# Side-chain chemistry at a minibinder interface with a Patescibacteria phosphoesterase

The site on this phosphoesterase from the Patescibacteria group posed a mixed chemical problem. Leucine, isoleucine, methionine and phenylalanine side chains lay close to polar and charged groups, so a binder had to cover a nonpolar surface while accommodating neighbours that are costly to remove from water.

Target sequence, possibly one domain of the protein: MKIGVISDTHDNITNLDKAFKILHQQKVKLVFHCGDLSAPFAINWFKKLKIPVKAVFGNNEGDKVNILARIKRNKVDFVYAPKQGLMWDLKLKNKRIAVFHGHQQELTNTIVNSALFDLVFTGHTHIDHIKKVKNSLWINPGCICGWAGLDIKPVKPSLGIVDLSNLKSRIIYL

Starting minibinder, 63 residues: SEERIVRRAKRRFGLSPDQVMIIRVFLKADRKGRQRFLRMAKKHRHKPLLRPLYRAFSFLLRQ

Modelled complex:
């Protein structure tokens, strides 16, 4: 089973279209969105994807009420985590997976170093990585938006692909 | 119930929603995992985000 990991869209629908093409080409069956979507109109774009999305809120969703309303009204297969949309803690194919935005580094470090999860997916930094920490594989897929930092410096947009059968993982640039 | 425990810890230690997220992971861990959370939080209890979590973990382990 292949899963896709995307994050930090920040309303860049052009790059989101590119990501959708790659997710389909890779035959992804489920997508995690690690937060910072961030405006309600971006939900309408996810109607095109036709792959289930499990998402968390980041630190930049200003209108969560209308995000949730658009998901329901347009019947988009896009669902936020329970308990205020902050974290998925779930099991798929006997792998325990944590998904959260990661905007507080000390809390991210607490989860990653806990060794409770096979996979940890975070966003926020806009910088992709695949790191093994103890028995956990910690993946940041990078950003869809194509910029990073307070300086708004260009970065190459990216996404992550994970094969749950063997945990083989890679970053694909848009 | 788990929600009652979470609500009590949040009130008693002034936990933010993000810190409550950590409490929920702690409560689902086994005994070894809970001890690991406590040790990590104790090591870094000088940090403002981790000090209330250290106190919360200590309280919850005594229950």
């Amino acid at each position: 089973m292949k899963i896709g990991v995307i994050s930090d869209t920040h309303d860049n629908i052009t790059n989101l279209d590119k990501a959708f093409k790659i997710l389909h080409q890779q035959k992804v069956k489920l997508v995690f969105h690690c937060g910072d979507l961030s405006a309600p109109f971006a939900i309408n774009w996810f109607k095109k994807l036709k792959i289930p999305v499990k998402a968390v809120f980041g630190n930049n969703e200003g209108d969560k009420v209308n995000i949730l309303a658009r998901i329901k009204r347009n019947k988009v297969d896009f669902v936020y985590a329970p308990k205020q949309g902050l974290m998925w803690d779930l099991k798929l194919k006997n792998k325990r997976i944590a998904v959260f935005h990661g905007h507080q580094q000390e809390l991210t470090n607490t989860i990653v170093n806990s060794a409770l999860f096979d996979l940890v997916f975070t966003g926020h930094t806009h910088i992709d990585h695949i790191k093994k920490v103890k028995n956990s594989l910690w993946i940041n897929p990078g950003c869809i938006c194509g910029w990073a930092g307070l300086d708004i410096k260009p970065v190459k947009p990216s996404l992550g692909i994970v094969d749950l059968s063997n945990l083989k993982s890679r970053i694909i640039y848009l | 119930s788990e929600e009652r425990i979470v609500r009590r810890a949040k009130r008693r230690f002034g936990l933010s929603p993000d810190q409550v997220m950590i409490i929920r992971v702690f409560l689902k861990a086994d005994r070894k995992g809970r001890q690991r959370f406590l040790r990590m939080a104790k090591k870094h209890r000088h940090k403002p985000l981790l000090r209330p979590l250290y106190r919360a973990f200590s309280f919850l382990l005594r229950q």

All structures and changes in binding were predicted computationally, and none was measured in the laboratory.

In the starting model, binder helix 2 lay against target Leu86, Met87, Phe100, Leu107, Ile111 and Phe117. Helix 3 covered the region around target Thr110 and Ser114, while the following loop and helix 4 met target Gln104 and Glu106. Each design was made by mutating the incumbent, the best binder up to that point, and was compared with it.

## Helix 2 and the loop that follows it

Ala29Tyr + Leu53Val caused a large fall in predicted affinity, and the starting design remained the incumbent. Binder Ala29, in the loop after helix 2, had rested on target Leu116, while Leu53 in helix 4 had only grazed target Leu107. The mutant could not be placed on the target with confidence, so its contacts offered no explanation. A tyrosine ring may have been too large for the space occupied by alanine's methyl group.

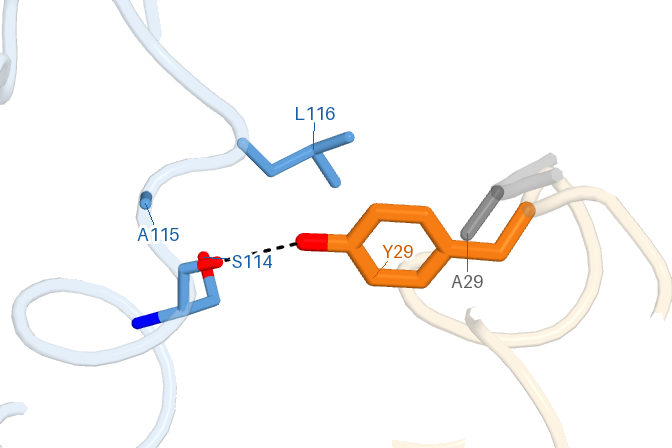
Ala29Tyr near target Ser114, Ala115 and Leu116, with the old side chain in gray, the new one in orange and target residues in blue. Throughout, dashed lines are the polar contacts of just the one model drawn; a bond that most other predictions lack is treated as absent in the text.

With Lys28Ile + Ala29Leu, the modelled interface deteriorated sharply, and the pair was discarded. The binder shifted: position 28 in helix 2 left the fringe of target Asp89 and Arg96 for Lys83 and Leu86, and Leu29 only brushed the target's Leu116 and nearby residues. Binder Glu2 replaced Glu3 in a salt bridge to target Lys83, and binder Asp18 lost its hydrogen bond to target His103. Extra bulk at position 29 was again a plausible cause.

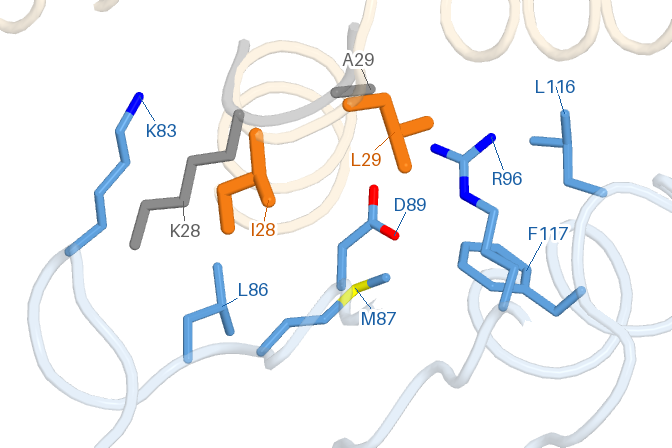
Lys28Ile + Ala29Leu among target Lys83, Leu86, Asp89, Arg96 and Leu116, with the old binder superimposed on the new pose.

Pro17Asn + Ile22Val, both in helix 2, raised predicted affinity and became the incumbent. Asn17, like the proline, made only marginal contact with target Gln84 and Leu86, and Val22 preserved the packing against target Leu107 and Ile111. Elsewhere, binder Gln19 reached target Leu107 and binder Lys28 formed a salt bridge with target Asp89, although Val25 lost contact with target Ile111. Removing the rigid proline or trimming a carbon from position 22 may have let the helix settle more favorably.

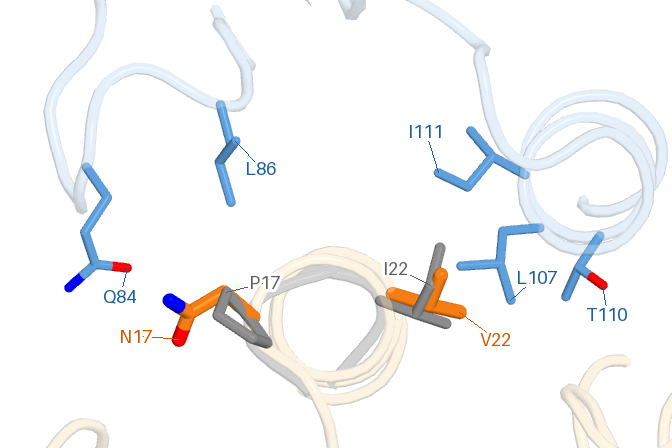
Pro17Asn + Ile22Val with target Gln84, Leu86, Leu107 and Ile111.

## The target helix and its polar borders

Arg36Met + Phe37Val, in helix 3, lowered predicted affinity greatly and was not retained. Met36 still lay against target Ser114 and removed a positive charge from the vicinity of target Lys134. However, binder Phe37 had covered target Thr110, Ser114 and Leu116, whereas valine scarcely reached the first two and missed the leucine. Lost nonpolar coverage probably outweighed any relief of repulsion.

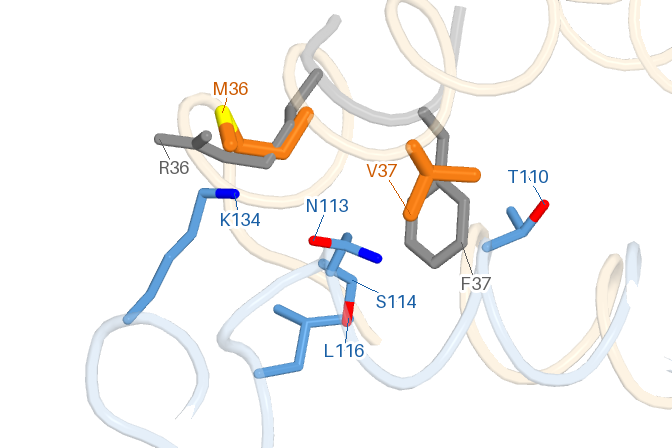
Arg36Met + Phe37Val beside target Thr110, Ser114, Leu116 and Lys134.

After Val22Ala + Leu49Gln, predicted affinity fell steeply, leaving the incumbent in place. Alanine at binder position 22 gave up target Leu107 and kept only a faint contact with Ile111. In the loop before helix 4, Gln49 stayed against target Gln104 and added a hydrogen bond to it. That bond, which would compete with water, was probably poor compensation for thinner hydrophobic packing.

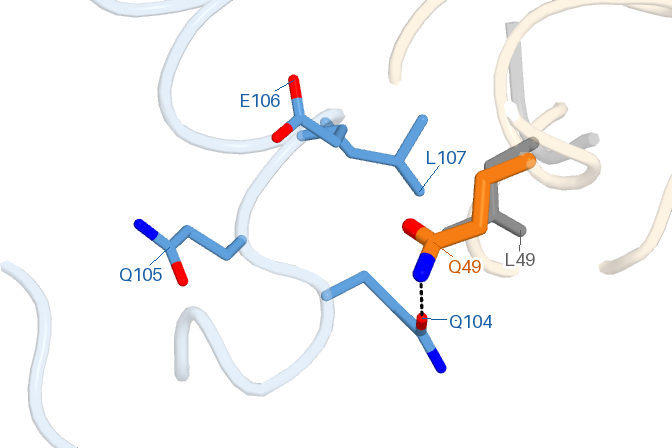
Leu49Gln with target residues Gln104 to Leu107.

Glu3Arg + Leu50Thr made the modelled interface deteriorate and was set aside. The charge reversal in helix 1 abolished the salt bridge to target Lys83, leaving Arg3 without a stable partner. In helix 4, Thr50 exchanged leucine's packing on target Glu106 for hydrogen bonds, and binder Leu49 gained contacts with target Glu106 and Leu107. The lost charge pair may have mattered more than these additions.

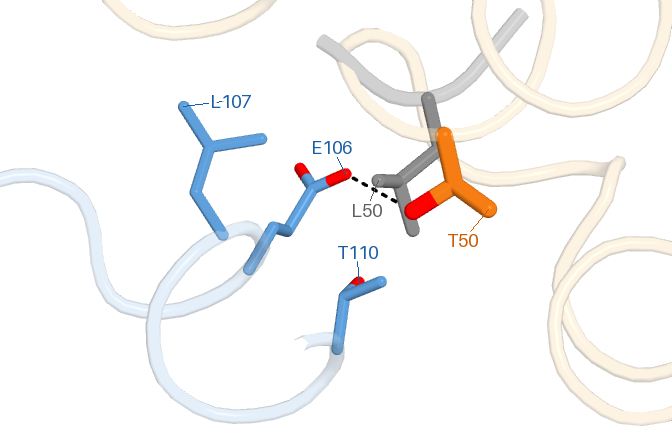
Leu50Thr beside target Glu106, Leu107 and Thr110.

Asp18Tyr + Leu49Lys lowered predicted affinity, so neither mutation was carried forward. In helix 2, Tyr18 retained aspartate's hydrogen bond to target His103 and contact with Gln104, and added packing against His103 and Leu86. Lys49 lay on target Gln104, as leucine had. These contacts did not account for the decline.

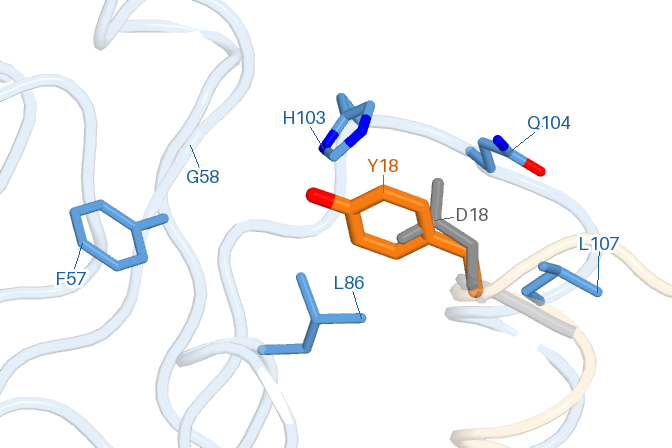
Asp18Tyr among target Leu86, His103, Gln104 and Leu107.

## The charged edge at target Lys83 and Asp89

With Glu3Asp + Ala29Gly, the modelled interface deteriorated and the incumbent stood. The shorter Asp3 kept the salt bridge to target Lys83 but no longer packed against it, and Gly29 hardly touched target Leu116. Glycine also makes a backbone more flexible. Together with the tyrosine and leucine designs, this suggested that alanine was about the size that position 29 could use, although no design changed it alone.

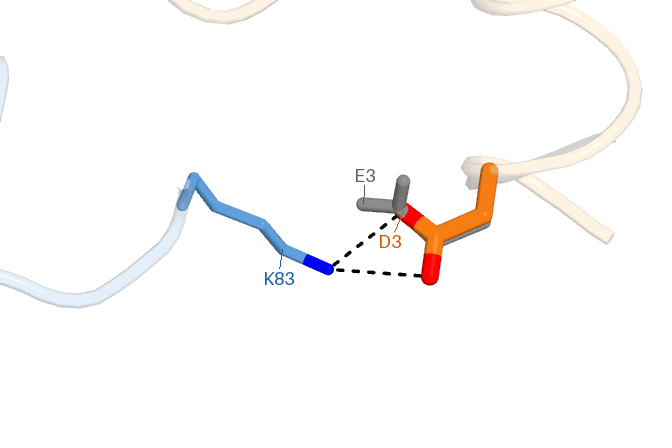
Glu3Asp and target Lys83.

Gln19Tyr + Lys28Tyr produced a large drop in predicted affinity and was rejected. Tyr19 lay against target Leu107, as glutamine had, but Tyr28 traded the salt bridge with target Asp89 for a glancing contact with Arg96. Binder Lys47 and Leu49 also lost their packing on target Glu106 and Gln104, despite gains elsewhere at target His103 and Thr110. Removal of the positive charge at position 28 was a likely contributor.

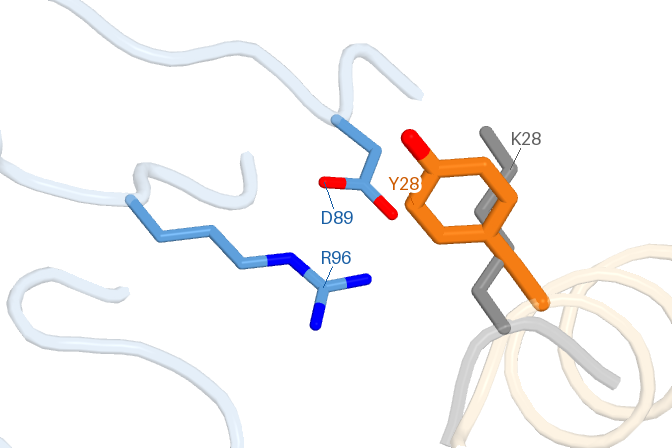
Lys28Tyr near target Asp89 and Arg96.

When Glu3Asp + Lys28Phe was introduced, predicted affinity fell sharply, and the incumbent was kept. Asp3 again preserved the charge pair with target Lys83 without the packing. Phe28 could not pair with target Asp89 and only skimmed Arg96. The fall was larger than when Glu3Asp accompanied Ala29Gly, which supported a role for the binder's lysine.

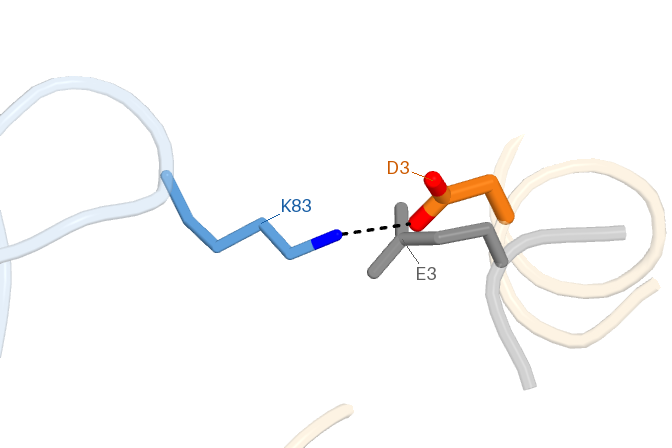
Glu3Asp shown with target Lys83.

## The surface around target Leu107 and Thr110

Val22Gln + Leu49Tyr caused the modelled interface to deteriorate severely and was dropped. Gln22 kept contact with target Leu107 and hydrogen-bonded to Thr110 but left Ile111, which binder Val25 now reached. Tyr49 spread from target Gln104 onto Glu106 and Leu107. Meanwhile, binder Asp18, Gln19 and Met21 lost their respective interactions with target His103, Leu107 and Phe100. A polar amide in this nonpolar patch may have disturbed the seating of helix 2.

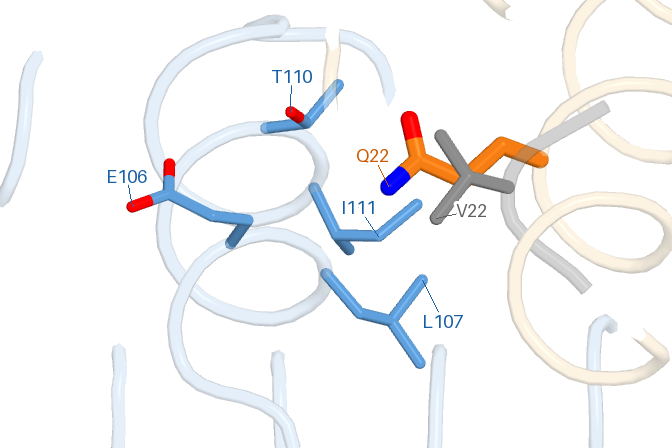
Val22Gln with target Glu106, Leu107, Thr110 and Ile111.

Phe37Ile + Leu53Phe reduced predicted affinity and did not displace the incumbent. Phe53 packed more fully on target Leu107 than leucine had, but Ile37 held only target Ser114, losing Thr110 and Leu116. The salt bridge from binder Lys28 to target Asp89 also disappeared. Isoleucine, like valine, branches next to the backbone, a shape that appeared ill suited to spanning this surface.

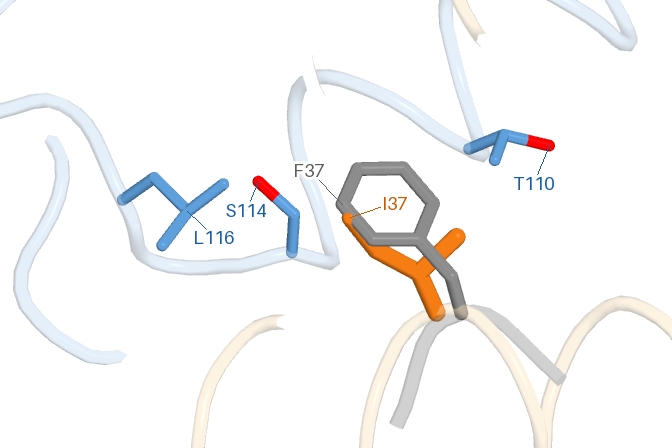
Phe37Ile beside target Thr110, Ser114 and Leu116.

For the helix 4 pair Leu50Ile + Leu53Tyr, predicted affinity fell far below that of the incumbent, which was retained. Ile50 maintained the contact with target Glu106, while Tyr53 packed against target Leu107 and Thr110 and hydrogen-bonded to the threonine. Nothing in these contacts explained the loss, and the added interactions were no guarantee of a better design.

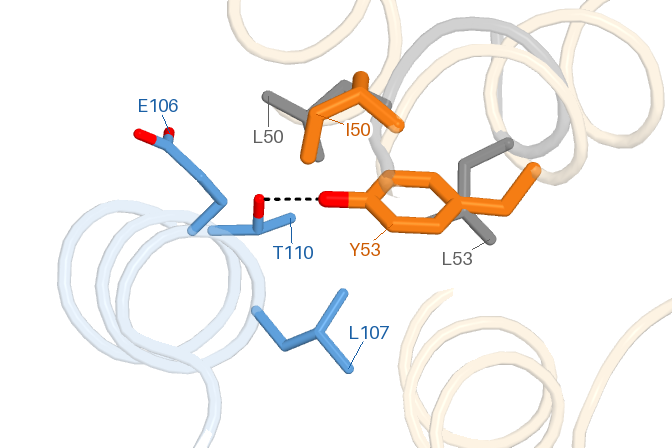
Leu50Ile + Leu53Tyr with target Glu106, Leu107 and Thr110.

Asp18Phe + Lys47Leu led to a marked deterioration of the modelled interface and was discarded. Phe18 lay on target Leu107, giving up both Gln104 and the hydrogen bond to His103. In the binder loop, Leu47 still touched target Glu106 but offered no complementary charge. The design containing Tyr18 had kept the hydrogen bond and suffered less, consistent with a polar role for position 18, although the accompanying mutations differed.

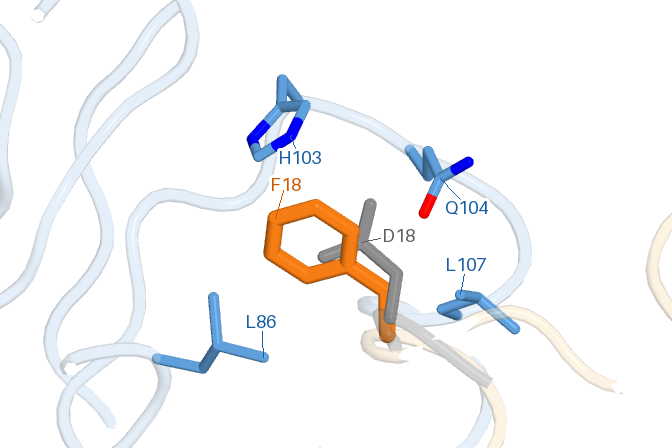
Asp18Phe among target Leu86, His103, Gln104 and Leu107.

## The faces of binder helices 2 and 3

Glu3Tyr + Arg24Ala sharply lowered predicted affinity, and the incumbent was unchanged. Both original residues had lain against target Lys83, and neither replacement made a lasting contact with the target. Removing Arg24 from helix 2 separated two positive charges, but any benefit was apparently smaller than the cost of losing the packing and the Glu3 salt bridge.

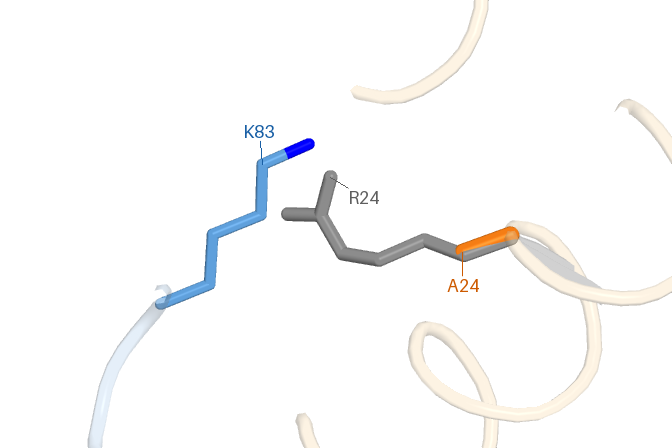
Arg24Ala and target Lys83.

With Val25Ile + Lys28His, predicted affinity fell, and the pair was not adopted. In helix 2, Ile25 added target Ile111 to valine's contacts with Met87 and Phe117. His28, shorter than lysine and mostly uncharged at neutral pH, lost the salt bridge to target Asp89 and merely grazed Arg96. That loss was the likelier cause, leaving the value of Ile25 unresolved.

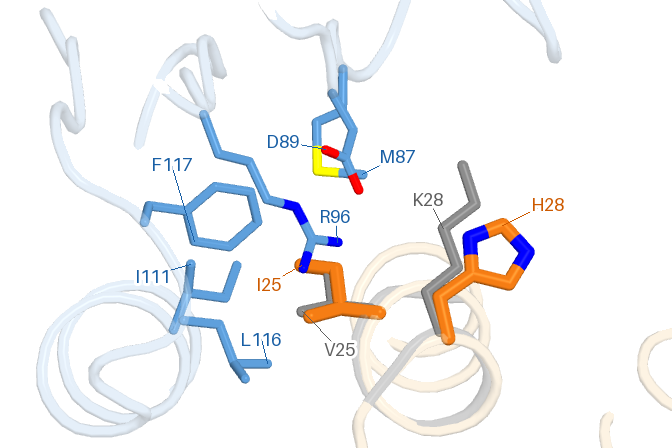
Val25Ile + Lys28His with target Met87, Asp89, Arg96, Ile111 and Phe117.

Asn17Glu + Arg36Lys left predicted affinity essentially unchanged, so the incumbent remained. Glu17 made fuller contact with target Gln84 than asparagine had, whereas Lys36 lost arginine's packing on target Ser114 and kept a positive charge near Lys134. The effects may have cancelled, or both may have been small.

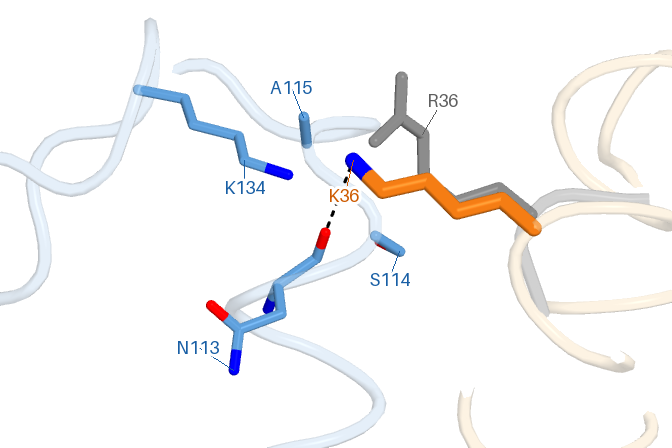
Arg36Lys near target Asn113, Ser114, Ala115 and Lys134.

Phe37Leu + Met40Phe improved the modelled interface, and both mutations were kept. Unlike valine and isoleucine, Leu37 preserved phenylalanine's contacts with target Thr110, Ser114 and Leu116, perhaps because it branches farther from the backbone. One turn along helix 3, Phe40 retained methionine's contacts with target Thr110 and Asn113 and exchanged Ser114 for Asn109. Binder Lys28 also gained packing on target Asp89 and a hydrogen bond to its backbone, while approaching the like-charged Arg96. Relocating the aromatic ring may have improved the fit, but neither mutation could be credited alone.

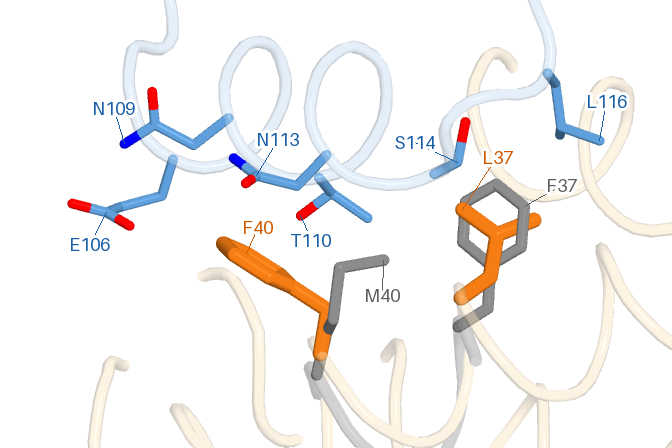
Phe37Leu + Met40Phe beside target Asn109, Thr110, Asn113, Ser114 and Leu116.

## The whole interface

The best design overall carried Pro17Asn + Ile22Val + Phe37Leu + Met40Phe. Its predicted affinity was far above that of the starting binder, and its interface was modelled with confidence. In this model, binder Asn17 hydrogen-bonded to target Gln84, Arg36 bonded to the backbone of target Ser114, and Lys47 formed a salt bridge with target Glu106.

Final sequence: SEERIVRRAKRRFGLSNDQVMVIRVFLKADRKGRQRLLRFAKKHRHKPLLRPLYRAFSFLLRQ

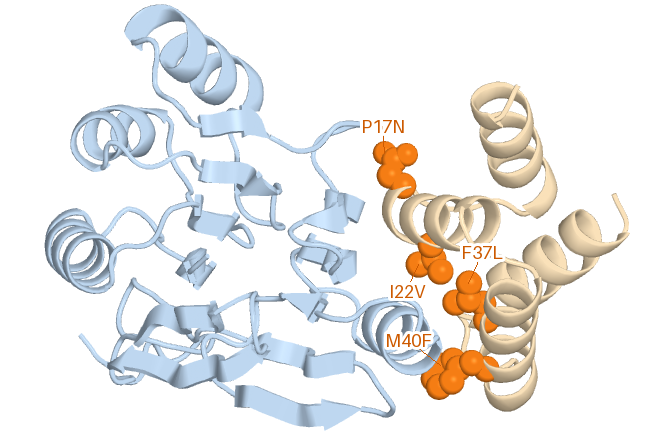
The final complex, with the target in pale blue, the binder in pale orange and side chains that differ from the start as orange spheres.

Because mutations were made in pairs, preferences at single positions remained inferences. The predictions favored a nonpolar core of moderately sized binder residues: Met21 on target Leu86, Met87 and Phe100, Val22 on target Leu107 and Ile111, and Val25 on target Met87 and Phe117. Beside this core, they favored a small alanine at position 29, a side chain at 37 able to reach both target Thr110 and Leu116, and phenylalanine at 40 in combination with Leu37. At the edges, the preferred binder offered complementary polar groups, with Glu3 facing target Lys83, Asp18 facing His103, Lys28 facing Asp89 and Lys47 facing Glu106.

The predictions disfavored designs with bulky residues or glycine at binder position 29, alanine or glutamine at 22, valine or isoleucine at 37, or aromatic rings at 18 or 53. They also disfavored losing the negative charge at 3 or the positive charge at 28. Overall, they favored refining the fit of the nonpolar face while keeping the surrounding charge pairs intact.